User: The target is the VOC domain of 4-hydroxyphenylpyruvate dioxygenase from Neurospora crassa.

Target sequence: GYDHVTWWVGNAKQAASYYNTVFGFKTLAYRGLETGSRYFASYVVGNADVRFVFTSPIRSQKCLPEEEPISDADRKLLQECHEHLEKHGDAVKDVAFEVDNVDGVFHKAVAAGADVVQEPTTLTDKMHGSVRTAVIRTYGDTTHTLISR

Starting minibinder sequence: MSEESMFLLMQITPLLINVPAFVKGMFLMALITMFDRGEPSKQEIIDKIDKTADDAIGMGQLSEKEIKKLEKAKEEMKRLARNAN

Here is the predicted structure of the unmutated complex.
């Protein structure tokens, strides 16, 4: 079934607060400058089985000093996030689904016309074991992450 | 959630691009909850789309222009639901 929805928004704290206040969501987790995230703030909010992750950039990549020790991966992601915000405003970036057979669902989606963003890949973490993932795109800039845990 | 429901949700999500963010959230919340609880009929999906649009308009925070955009997205979502699978 579904796993979570990732939003890219201008102000993750404000977005999370709106859902807390208006729709009764609860904040489940936070990641930001205080926890070591230098470039993004994220709030995970939940209501029953629905989980939203609101993510916003703390700073523009264009505003970073040239000597800033930012990884190429973080720089690219920060740039992508700002471009998405300029084009779409506050918007859904990804809807993730937990599935039993990532490869099977991935190939069915591609056969039906979805674009490949990431082919099925196994990510292994010493502490948490292995996760199988793939990423597709159906329309526009919104992606779908397929996960098997 | 069935693969058919998952693929329908994948097709519906991009149609929300032009509605206000809180409306997007209302639709995702409603549809995810419905598909997680069972296998809704096409009519149940269509009715949920209509009710969610009505609830969003009923909050009284949408301009006339935003209501028009929501109505357009609603009709396209219903079309996808009718033609699913």
């Amino acid at each position: 079934g579904y796993d979570h929805v990732t939003w890219w928004v201008g102000n993750a704290k404000q977005a999370a607060s709106y859902y807390n206040t208006v729709f009764g969501f609860k904040t489940l987790a936070y990641r930001g400058l205080e926890t070591g995230s230098r470039y993004f703030a994220s709030y995970v909010v939940g209501n029953a089985d629905v989980r939203f992750v609101f993510t916003s950039p703390i700073r523009s990549q264009k505003c970073l000093p040239e000597e800033e020790p930012i990884s190429d991966a973080d720089r690219k992601l920060l740039q992508e996030c700002h471009e998405h915000l300029e084009k779409h405003g506050d918007a859904v970036k990804d809807v993730a689904f937990e599935v039993d057979n990532v490869d099977g669902v991935f190939h069915k989606a591609v056969a039906a016309g979805a674009d490949v963003v990431q082919e099925p890949t196994t990510l292994t973490d010493k502490m948490h074991g292995s996760v199988r993932t793939a990423v597709i795109r159906t329309y526009g800039d919104t992606t779908h992450t397929l996960i098997s845990r | 959630m069935s693969e058919e429901s998952m693929f329908l949700l994948m097709q519906i999500t991009p149609l929300l691009i032009n509605v206000p963010a809180f409306v997007k959230g209302m639709f995702l919340m409603a549809l995810i909850t419905m598909f997680d609880r069972g296998e809704p009929s096409k009519q149940e999906i269509i009715d949920k789309i209509d009710k969610t649009a009505d609830d969003a308009i009923g909050m009284g925070q949408l301009s006339e222009k935003e209501i028009k955009k929501l109505e357009k997205a609603k009709e396209e979502m219903k079309r996808l639901a009718r033609n699913a699978n």

Expert: All structures and binding effects here come from computed models of the complex, not from measurements.

User: What happens with isoleucine in place of the binder's Leu9 and aspartate in place of Gln61?

Expert: The pair is computed to be unfavorable. In the binder, Leu9 of helix 1 rests on target Phe97, while the loop residue Gln61 grazes target Tyr18. The variant cannot be placed reliably on the target, so neither replacement can be singled out. The starting design remains the parent sequence.

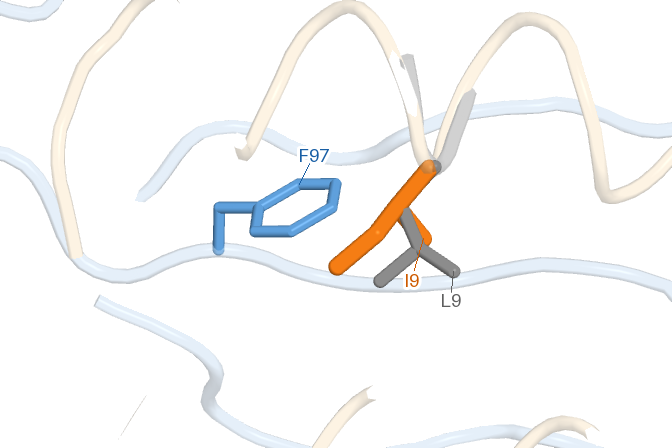
Isoleucine in place of Leu9 is shown near target Phe97, with the old side chain gray, the new one orange and the target blue. The close-ups each come from a single predicted structure, whose polar contacts are dashed; the text goes by what most predictions agree on, which may be fewer bonds.

User: What about alanine in place of Met29 and serine in place of Thr33?

Expert: This round is also computed to be unfavorable. On helix 2, Met29 lies against target Phe23 and Phe25, and Thr33 just reaches target Val50. Shortening both may leave that hydrophobic patch less covered, but there is no dependable model to confirm it.

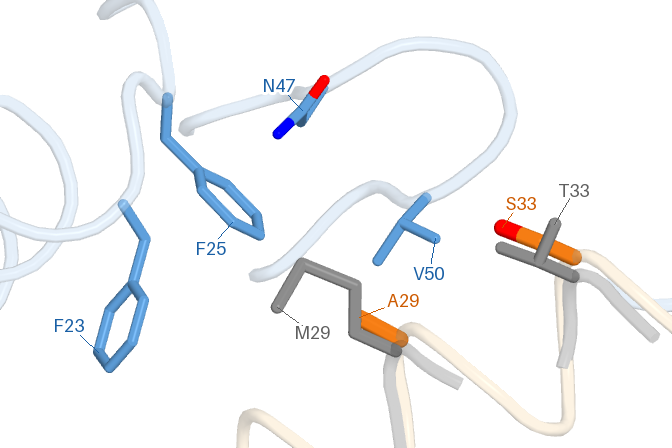
Alanine in place of Met29 and serine in place of Thr33 appear with target Phe23, Phe25, Asn47 and Val50.

User: And methionine in place of Gly25, with tryptophan in place of Leu28?

Expert: Together they are computed to be strongly unfavorable. Gly25 on helix 2 lightly touches target Trp7, Tyr19 and Phe52, and Leu28 fits against target Val5 and Phe52. Two larger side chains could crowd this face, although the variant's binding arrangement is uncertain.

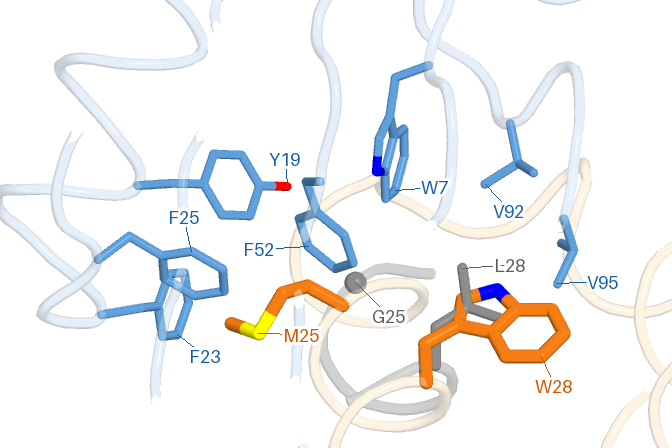
Methionine in place of Gly25 and tryptophan in place of Leu28 are drawn among target residues including Trp7, Tyr19 and Phe52.

User: How does arginine in place of Lys24 fare alongside serine in place of Gly25?

Expert: The combination is computed to be unfavorable. Lys24 lies along target Trp7, which Gly25 also skims. Arginine keeps the charge but has a broader tip, and serine adds a hydroxyl near aromatic rings. Either might fit poorly, and no trustworthy complex emerges to distinguish them.

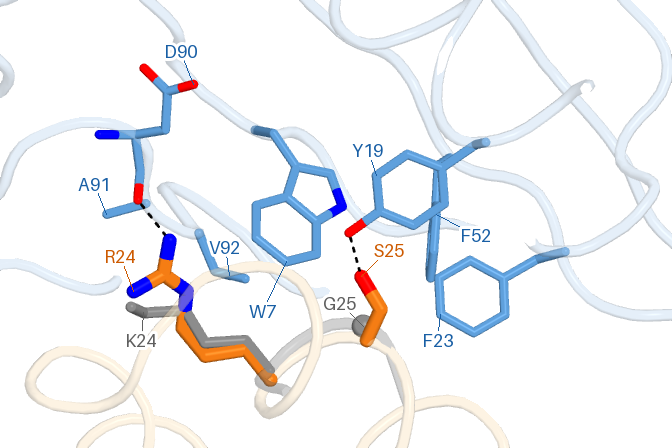
Arginine in place of Lys24 and serine in place of Gly25 are shown with target Trp7, Tyr19, Asp90 and their neighbors.

User: What comes of tyrosine in place of Met10 and tryptophan in place of Ile17?

Expert: The effect is computed to be strongly unfavorable. Met10 on helix 1 nestles among target Phe97, Ile136 and His144 and makes a backbone hydrogen bond to target Thr138. Ile17 meets target His88. Rigid rings may be hard to accommodate here, but the new contacts cannot be assigned with confidence.

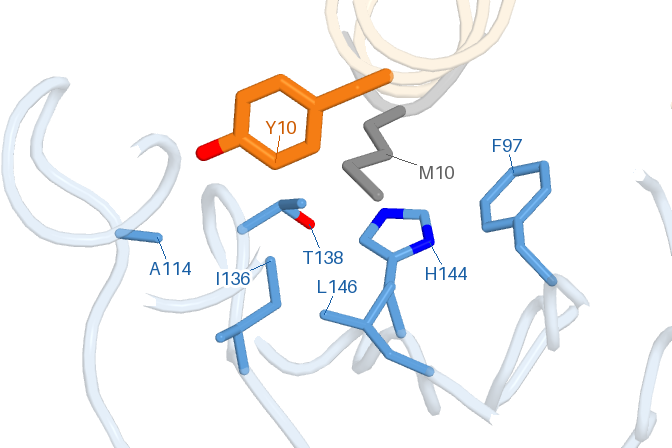
Tyrosine in place of Met10 appears with target residues including Phe97, Ile136, Thr138 and His144.

User: Suppose we put serine in place of Met10 and tryptophan in place of Leu28?

Expert: That too is computed to be strongly unfavorable. Serine would probably underfill the space by target Phe97, Ile136 and His144, while tryptophan might overfill the one by target Val5 and Phe52. Both ideas rest on the old contacts, since the variant's placement is unresolved.

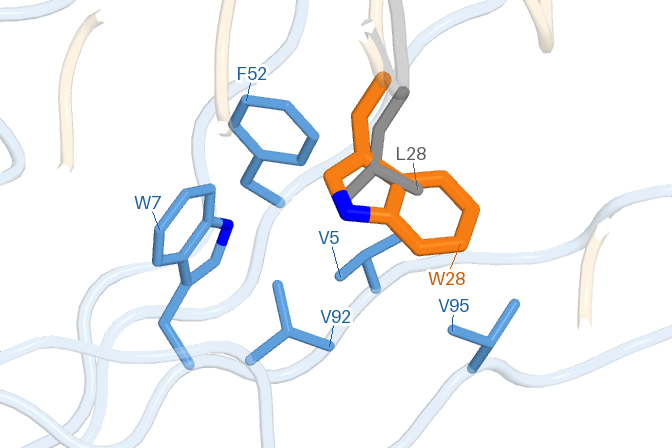
Tryptophan in place of Leu28 is drawn with target Val5, Trp7, Phe52, Val92 and Val95.

User: What does glutamate in place of Asp36 do?

Expert: This replacement is computed to be strongly favorable, and it enters the parent sequence. Asp36 on helix 2 holds its negative charge close to target Asp49. Glu36 instead lies against target Tyr2 and Asp49 and hydrogen bonds to the backbone of that tyrosine. The binder's Arg37 gains a salt bridge with target Asp49, while its Thr13 and Leu15 settle against target Val92 and Tyr139, respectively. The charge is unchanged, so the extra methylene probably lets the carboxylate move to a less repulsive spot.

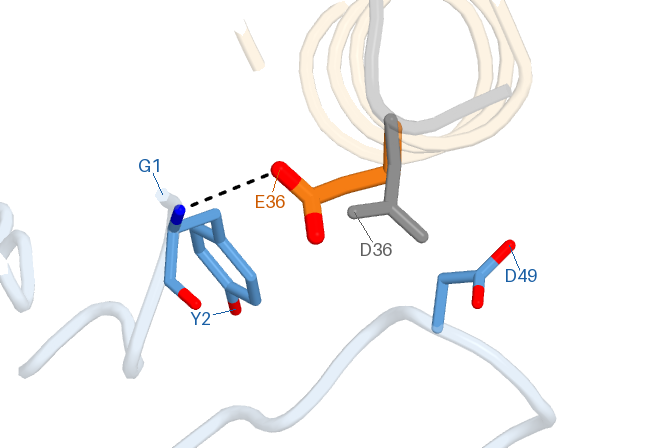
Glutamate in place of Asp36 is shown beside target Gly1, Tyr2 and Asp49.

User: How about valine in place of Met6 and leucine in place of Met26?

Expert: Against the new parent sequence, they are computed to be strongly unfavorable. Met6 on helix 1 spans target Phe97, Val99 and Val105, whereas valine misses Val105. Leu26 on helix 2 retains the contact with target Phe23. Despite new packing on target Gly1, the binder loses backbone hydrogen bonds from Met10 to target Thr138 and His144 and from Gln11 to target Tyr139. Short, branched valine may unsettle helix 1, though its effect is not isolated.

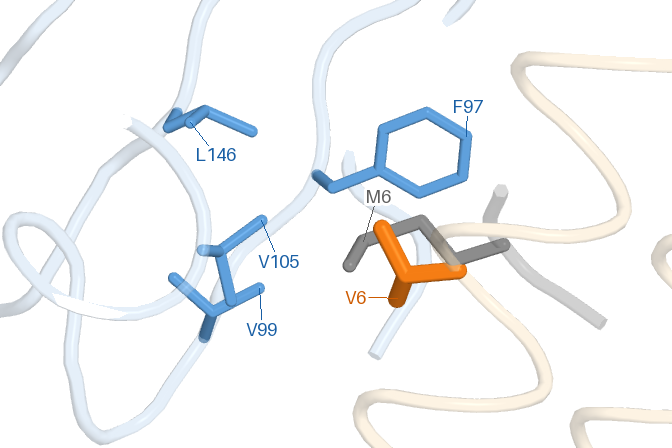
Valine in place of Met6 appears with target Phe97, Val99, Val105 and Leu146.

User: And isoleucine in place of Ala21, with tryptophan in place of Leu28?

Expert: This round is computed to be strongly unfavorable. On helix 2, Ala21 only brushes target Trp7, Tyr19 and Asp90; isoleucine presses on Trp7 and Asp90 and has a backbone hydrogen bond to Tyr19. Trp28 keeps target Val5 and Phe52 and adds Val95. Yet the backbone bonds from the binder's Met10 and Gln11 disappear again, suggesting that bulk on helix 2 can disturb the seating of helix 1.

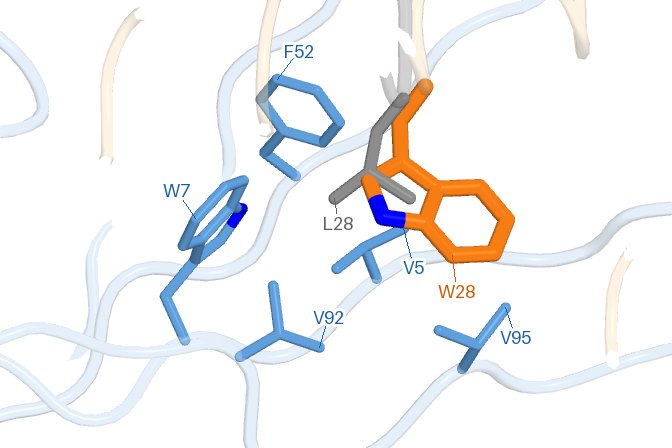
Target Val5, Trp7, Phe52, Val92 and Val95 are shown with tryptophan in place of the binder's Leu28.

User: What follows from lysine in place of Glu4 and valine in place of Leu15?

Expert: These helix 1 replacements are computed to be favorable, and both are carried forward. Position 4 has no lasting target contact before or after, and Val15 touches target Tyr139 more lightly than leucine does. The contacts do not explain the gain.

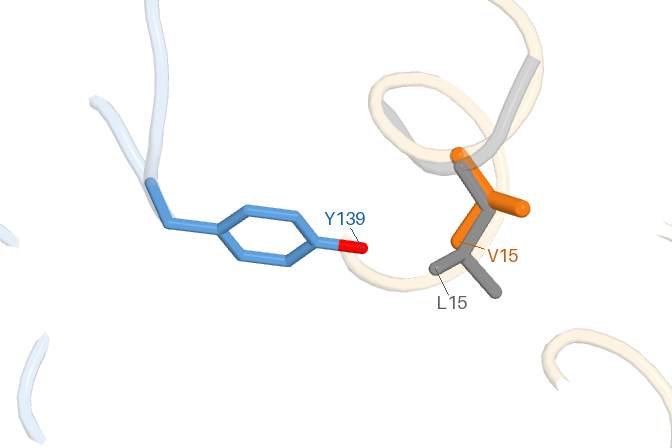
Valine in place of Leu15 is drawn beside target Tyr139.

User: What about glutamine in place of Lys24 and phenylalanine in place of Leu80?

Expert: The pair is computed to be favorable and joins the parent sequence. Gln24 preserves lysine's packing against target Trp7 and Ala91, and its neutral amide adds a hydrogen bond to the backbone of target Val92. On helix 4, Phe80 rests against target Tyr139, which leucine scarcely reaches. The binder's Ile17 and Ala21 also pick up target Ala91 and Asp90, respectively. Either the new bond or the aromatic contact could contribute.

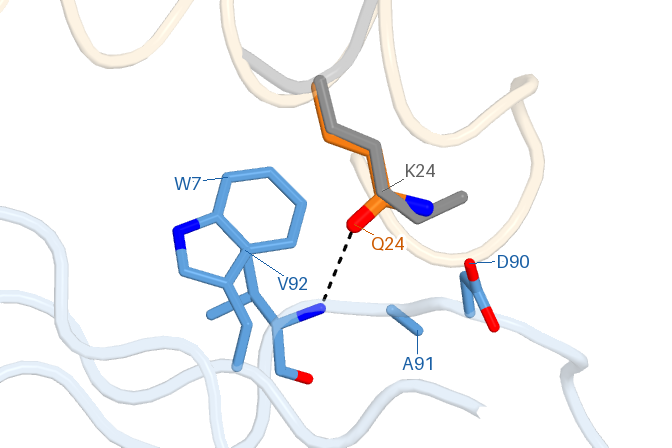
Glutamine in place of Lys24 appears with target Trp7, Asp90, Ala91 and Val92.

User: How do glycine in place of Asn18 and alanine in place of Met29 compare?

Expert: They are computed to be about neutral, so the parent sequence stays. Position 18 on helix 1 makes no consistent target contact either way. Ala29 gives up methionine's contacts with target Phe23, Phe25 and Phe52 and meets Val50 instead. A long side chain here seems dispensable in this background.

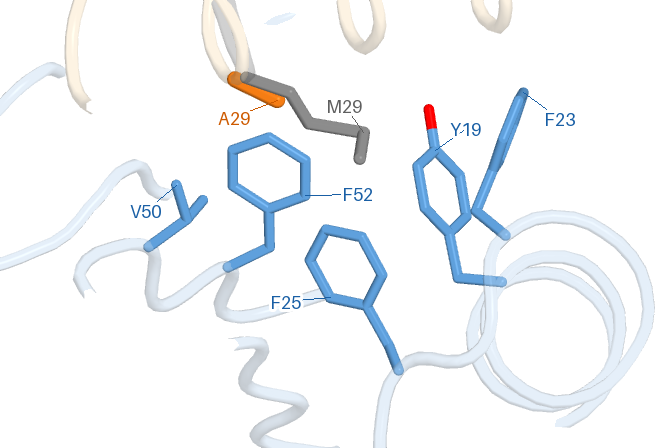
Alanine in place of Met29 is shown with target Tyr19, Phe23, Phe25, Val50 and Phe52.

User: What does tyrosine in place of Met10 do by itself?

Expert: Alone, it is computed to be unfavorable. Tyrosine still contacts target Phe97, Ile136 and His144 and keeps the backbone hydrogen bond to Thr138, but loses the one to His144. The binder's Met6 also parts from target Val105. Flexible methionine probably conforms to this pocket better than a flat ring does.

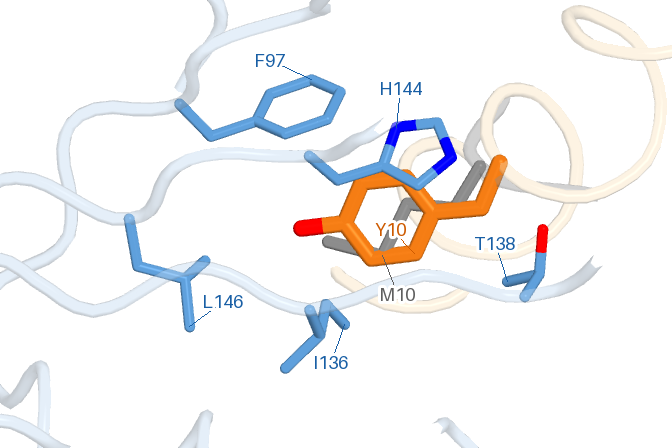
Tyrosine in place of Met10 is drawn among target Phe97, Ile136, Thr138, His144 and Leu146.

User: And isoleucine in place of Phe22, with aspartate in place of Met29?

Expert: The computed result is essentially unchanged, and neither is kept. On helix 2, Phe22 contacts target Tyr18, while isoleucine also reaches Tyr19 and Phe23. Asp29 retains only target Phe25 from methionine's aromatic partners. Position 29 may simply be tolerant, or the broader packing of Ile22 may offset the cost of a charge there.

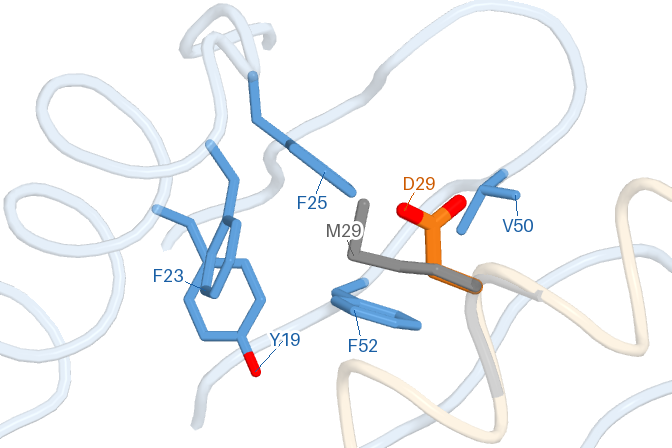
Aspartate in place of Met29 appears with target Tyr19, Phe23, Phe25, Val50 and Phe52.

User: What happens with histidine in place of Met10 and valine in place of Met29?

Expert: That combination is computed to be strongly unfavorable. His10 touches target Phe97 and His144 and hydrogen bonds to the latter, but loses target Ile136 and methionine's backbone bonds. Val29 trades target Phe23 for Val50, and the binder's Met6 and Phe7 both leave target Val105. Given the tolerance at position 29, the more polar residue at 10 is the likelier cause, though this round does not separate them.

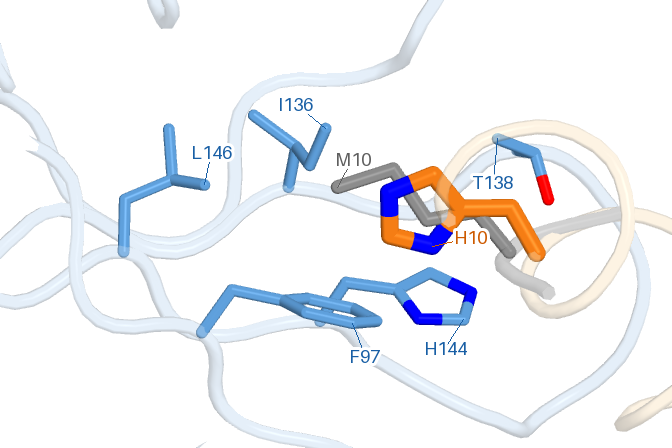
Histidine in place of Met10 is shown with target Phe97, Ile136, Thr138, His144 and Leu146.

User: How about leucine in place of Gln11 and histidine in place of Thr33?

Expert: They are computed to make little difference and are not adopted. Leu11 on helix 1 keeps the backbone hydrogen bond to target Tyr139 and adds packing against Thr138. His33 hydrogen bonds to target Asp49, which threonine only skims. Extra contacts need not improve predicted binding.

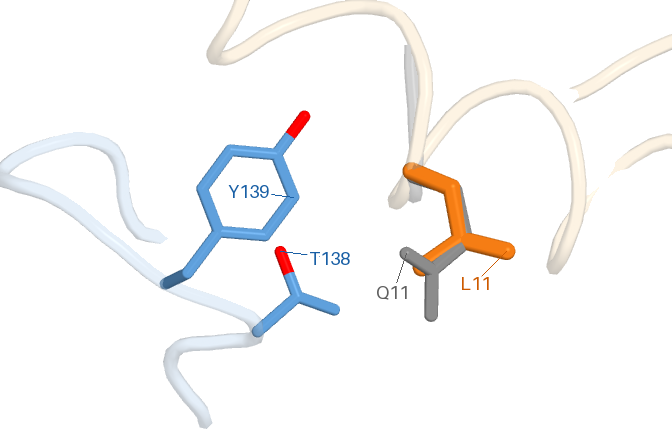
Leucine in place of Gln11 is drawn beside target Thr138 and Tyr139.

User: What is the effect of alanine in place of Glu36?

Expert: It is computed to be roughly neutral, and Glu36 stays. Alanine still touches target Asp49 but loses the packing and hydrogen bond with target Tyr2. The earlier gain therefore probably owes more to removing aspartate than to glutamate's own contacts. Both alternatives may ease the repulsion, and both generally suit a helix better.

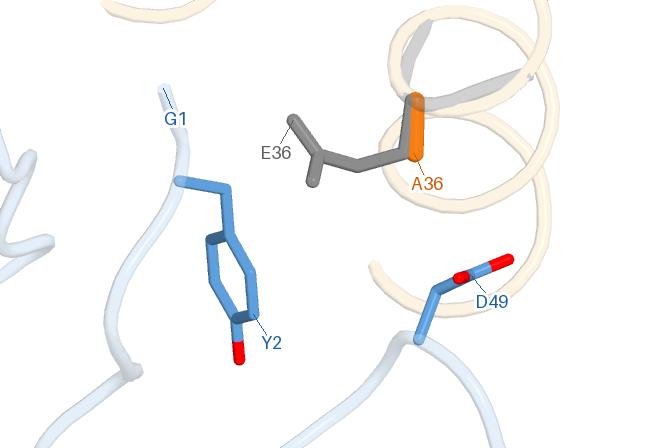
Alanine in place of Glu36 appears with target Gly1, Tyr2 and Asp49.

User: And leucine in place of Phe80, with methionine in place of Ala84?

Expert: No appreciable change is computed, so the parent sequence stands. Leu80 largely gives up the contact with target Tyr139, and loop position 84 has no steady target partner with either side chain. This points toward Gln24 as the useful half of the earlier pairing with Phe80, provided Met84 is not masking a loss.

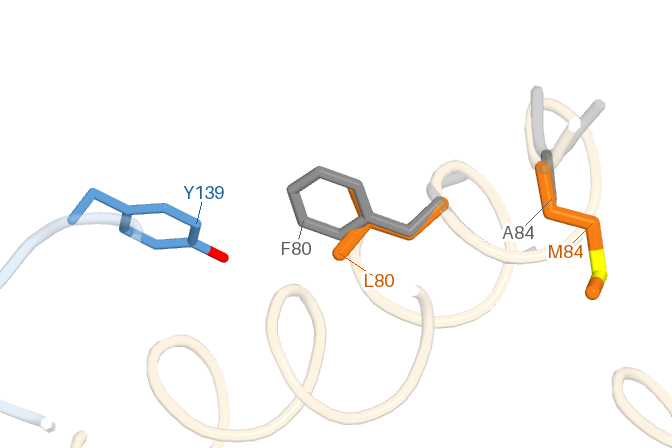
Leucine in place of Phe80 and methionine in place of Ala84 are shown with target Tyr139.

User: Which design comes out best overall?

Expert: The best carries Lys4, Val15, Gln24, Glu36 and Phe80. Relative to the start, it is computed to be strongly favorable, with a confidently predicted interface.

Its sequence is: MSEKSMFLLMQITPVLINVPAFVQGMFLMALITMFERGEPSKQEIIDKIDKTADDAIGMGQLSEKEIKKLEKAKEEMKRFARNAN

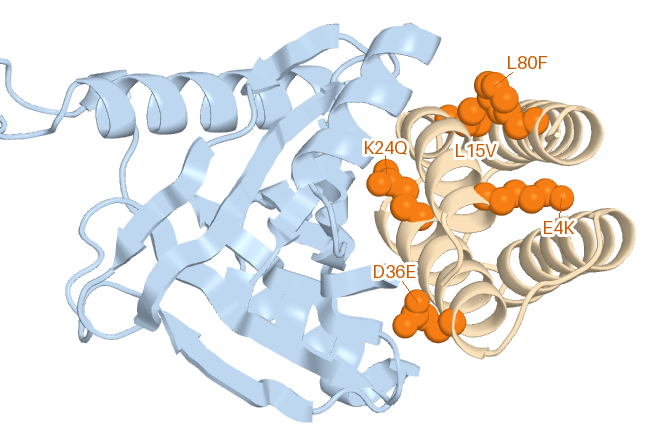
The whole complex shows the target in pale blue and the binder in pale orange, with side chains that differ from the start as orange spheres.

User: What does this target want from a binder?

Expert: The predictions favor two helices with closely fitted hydrophobic faces. On helix 1, flexible methionine is preferred at position 10, among target Phe97, Ile136 and His144, and probably at position 6, where it reaches target Val105. Backbone hydrogen bonds from binder positions 10 and 11 to target Thr138, Tyr139 and His144 appear worth preserving, since their loss accompanies several unfavorable rounds.

On helix 2, the models favor leucine at 28 against target Val5 and Phe52, glycine at 25, and probably glutamine at 24 to bond with the backbone of target Val92. At 36, glutamate or alanine serves beside target Asp49. Positions 29 and 80 look more forgiving.

The predictions argue against aspartate at 36 and tyrosine at 10, each examined alone. From paired replacements only, they also discourage serine or histidine at 10, a larger residue at 25, and tryptophan at 28.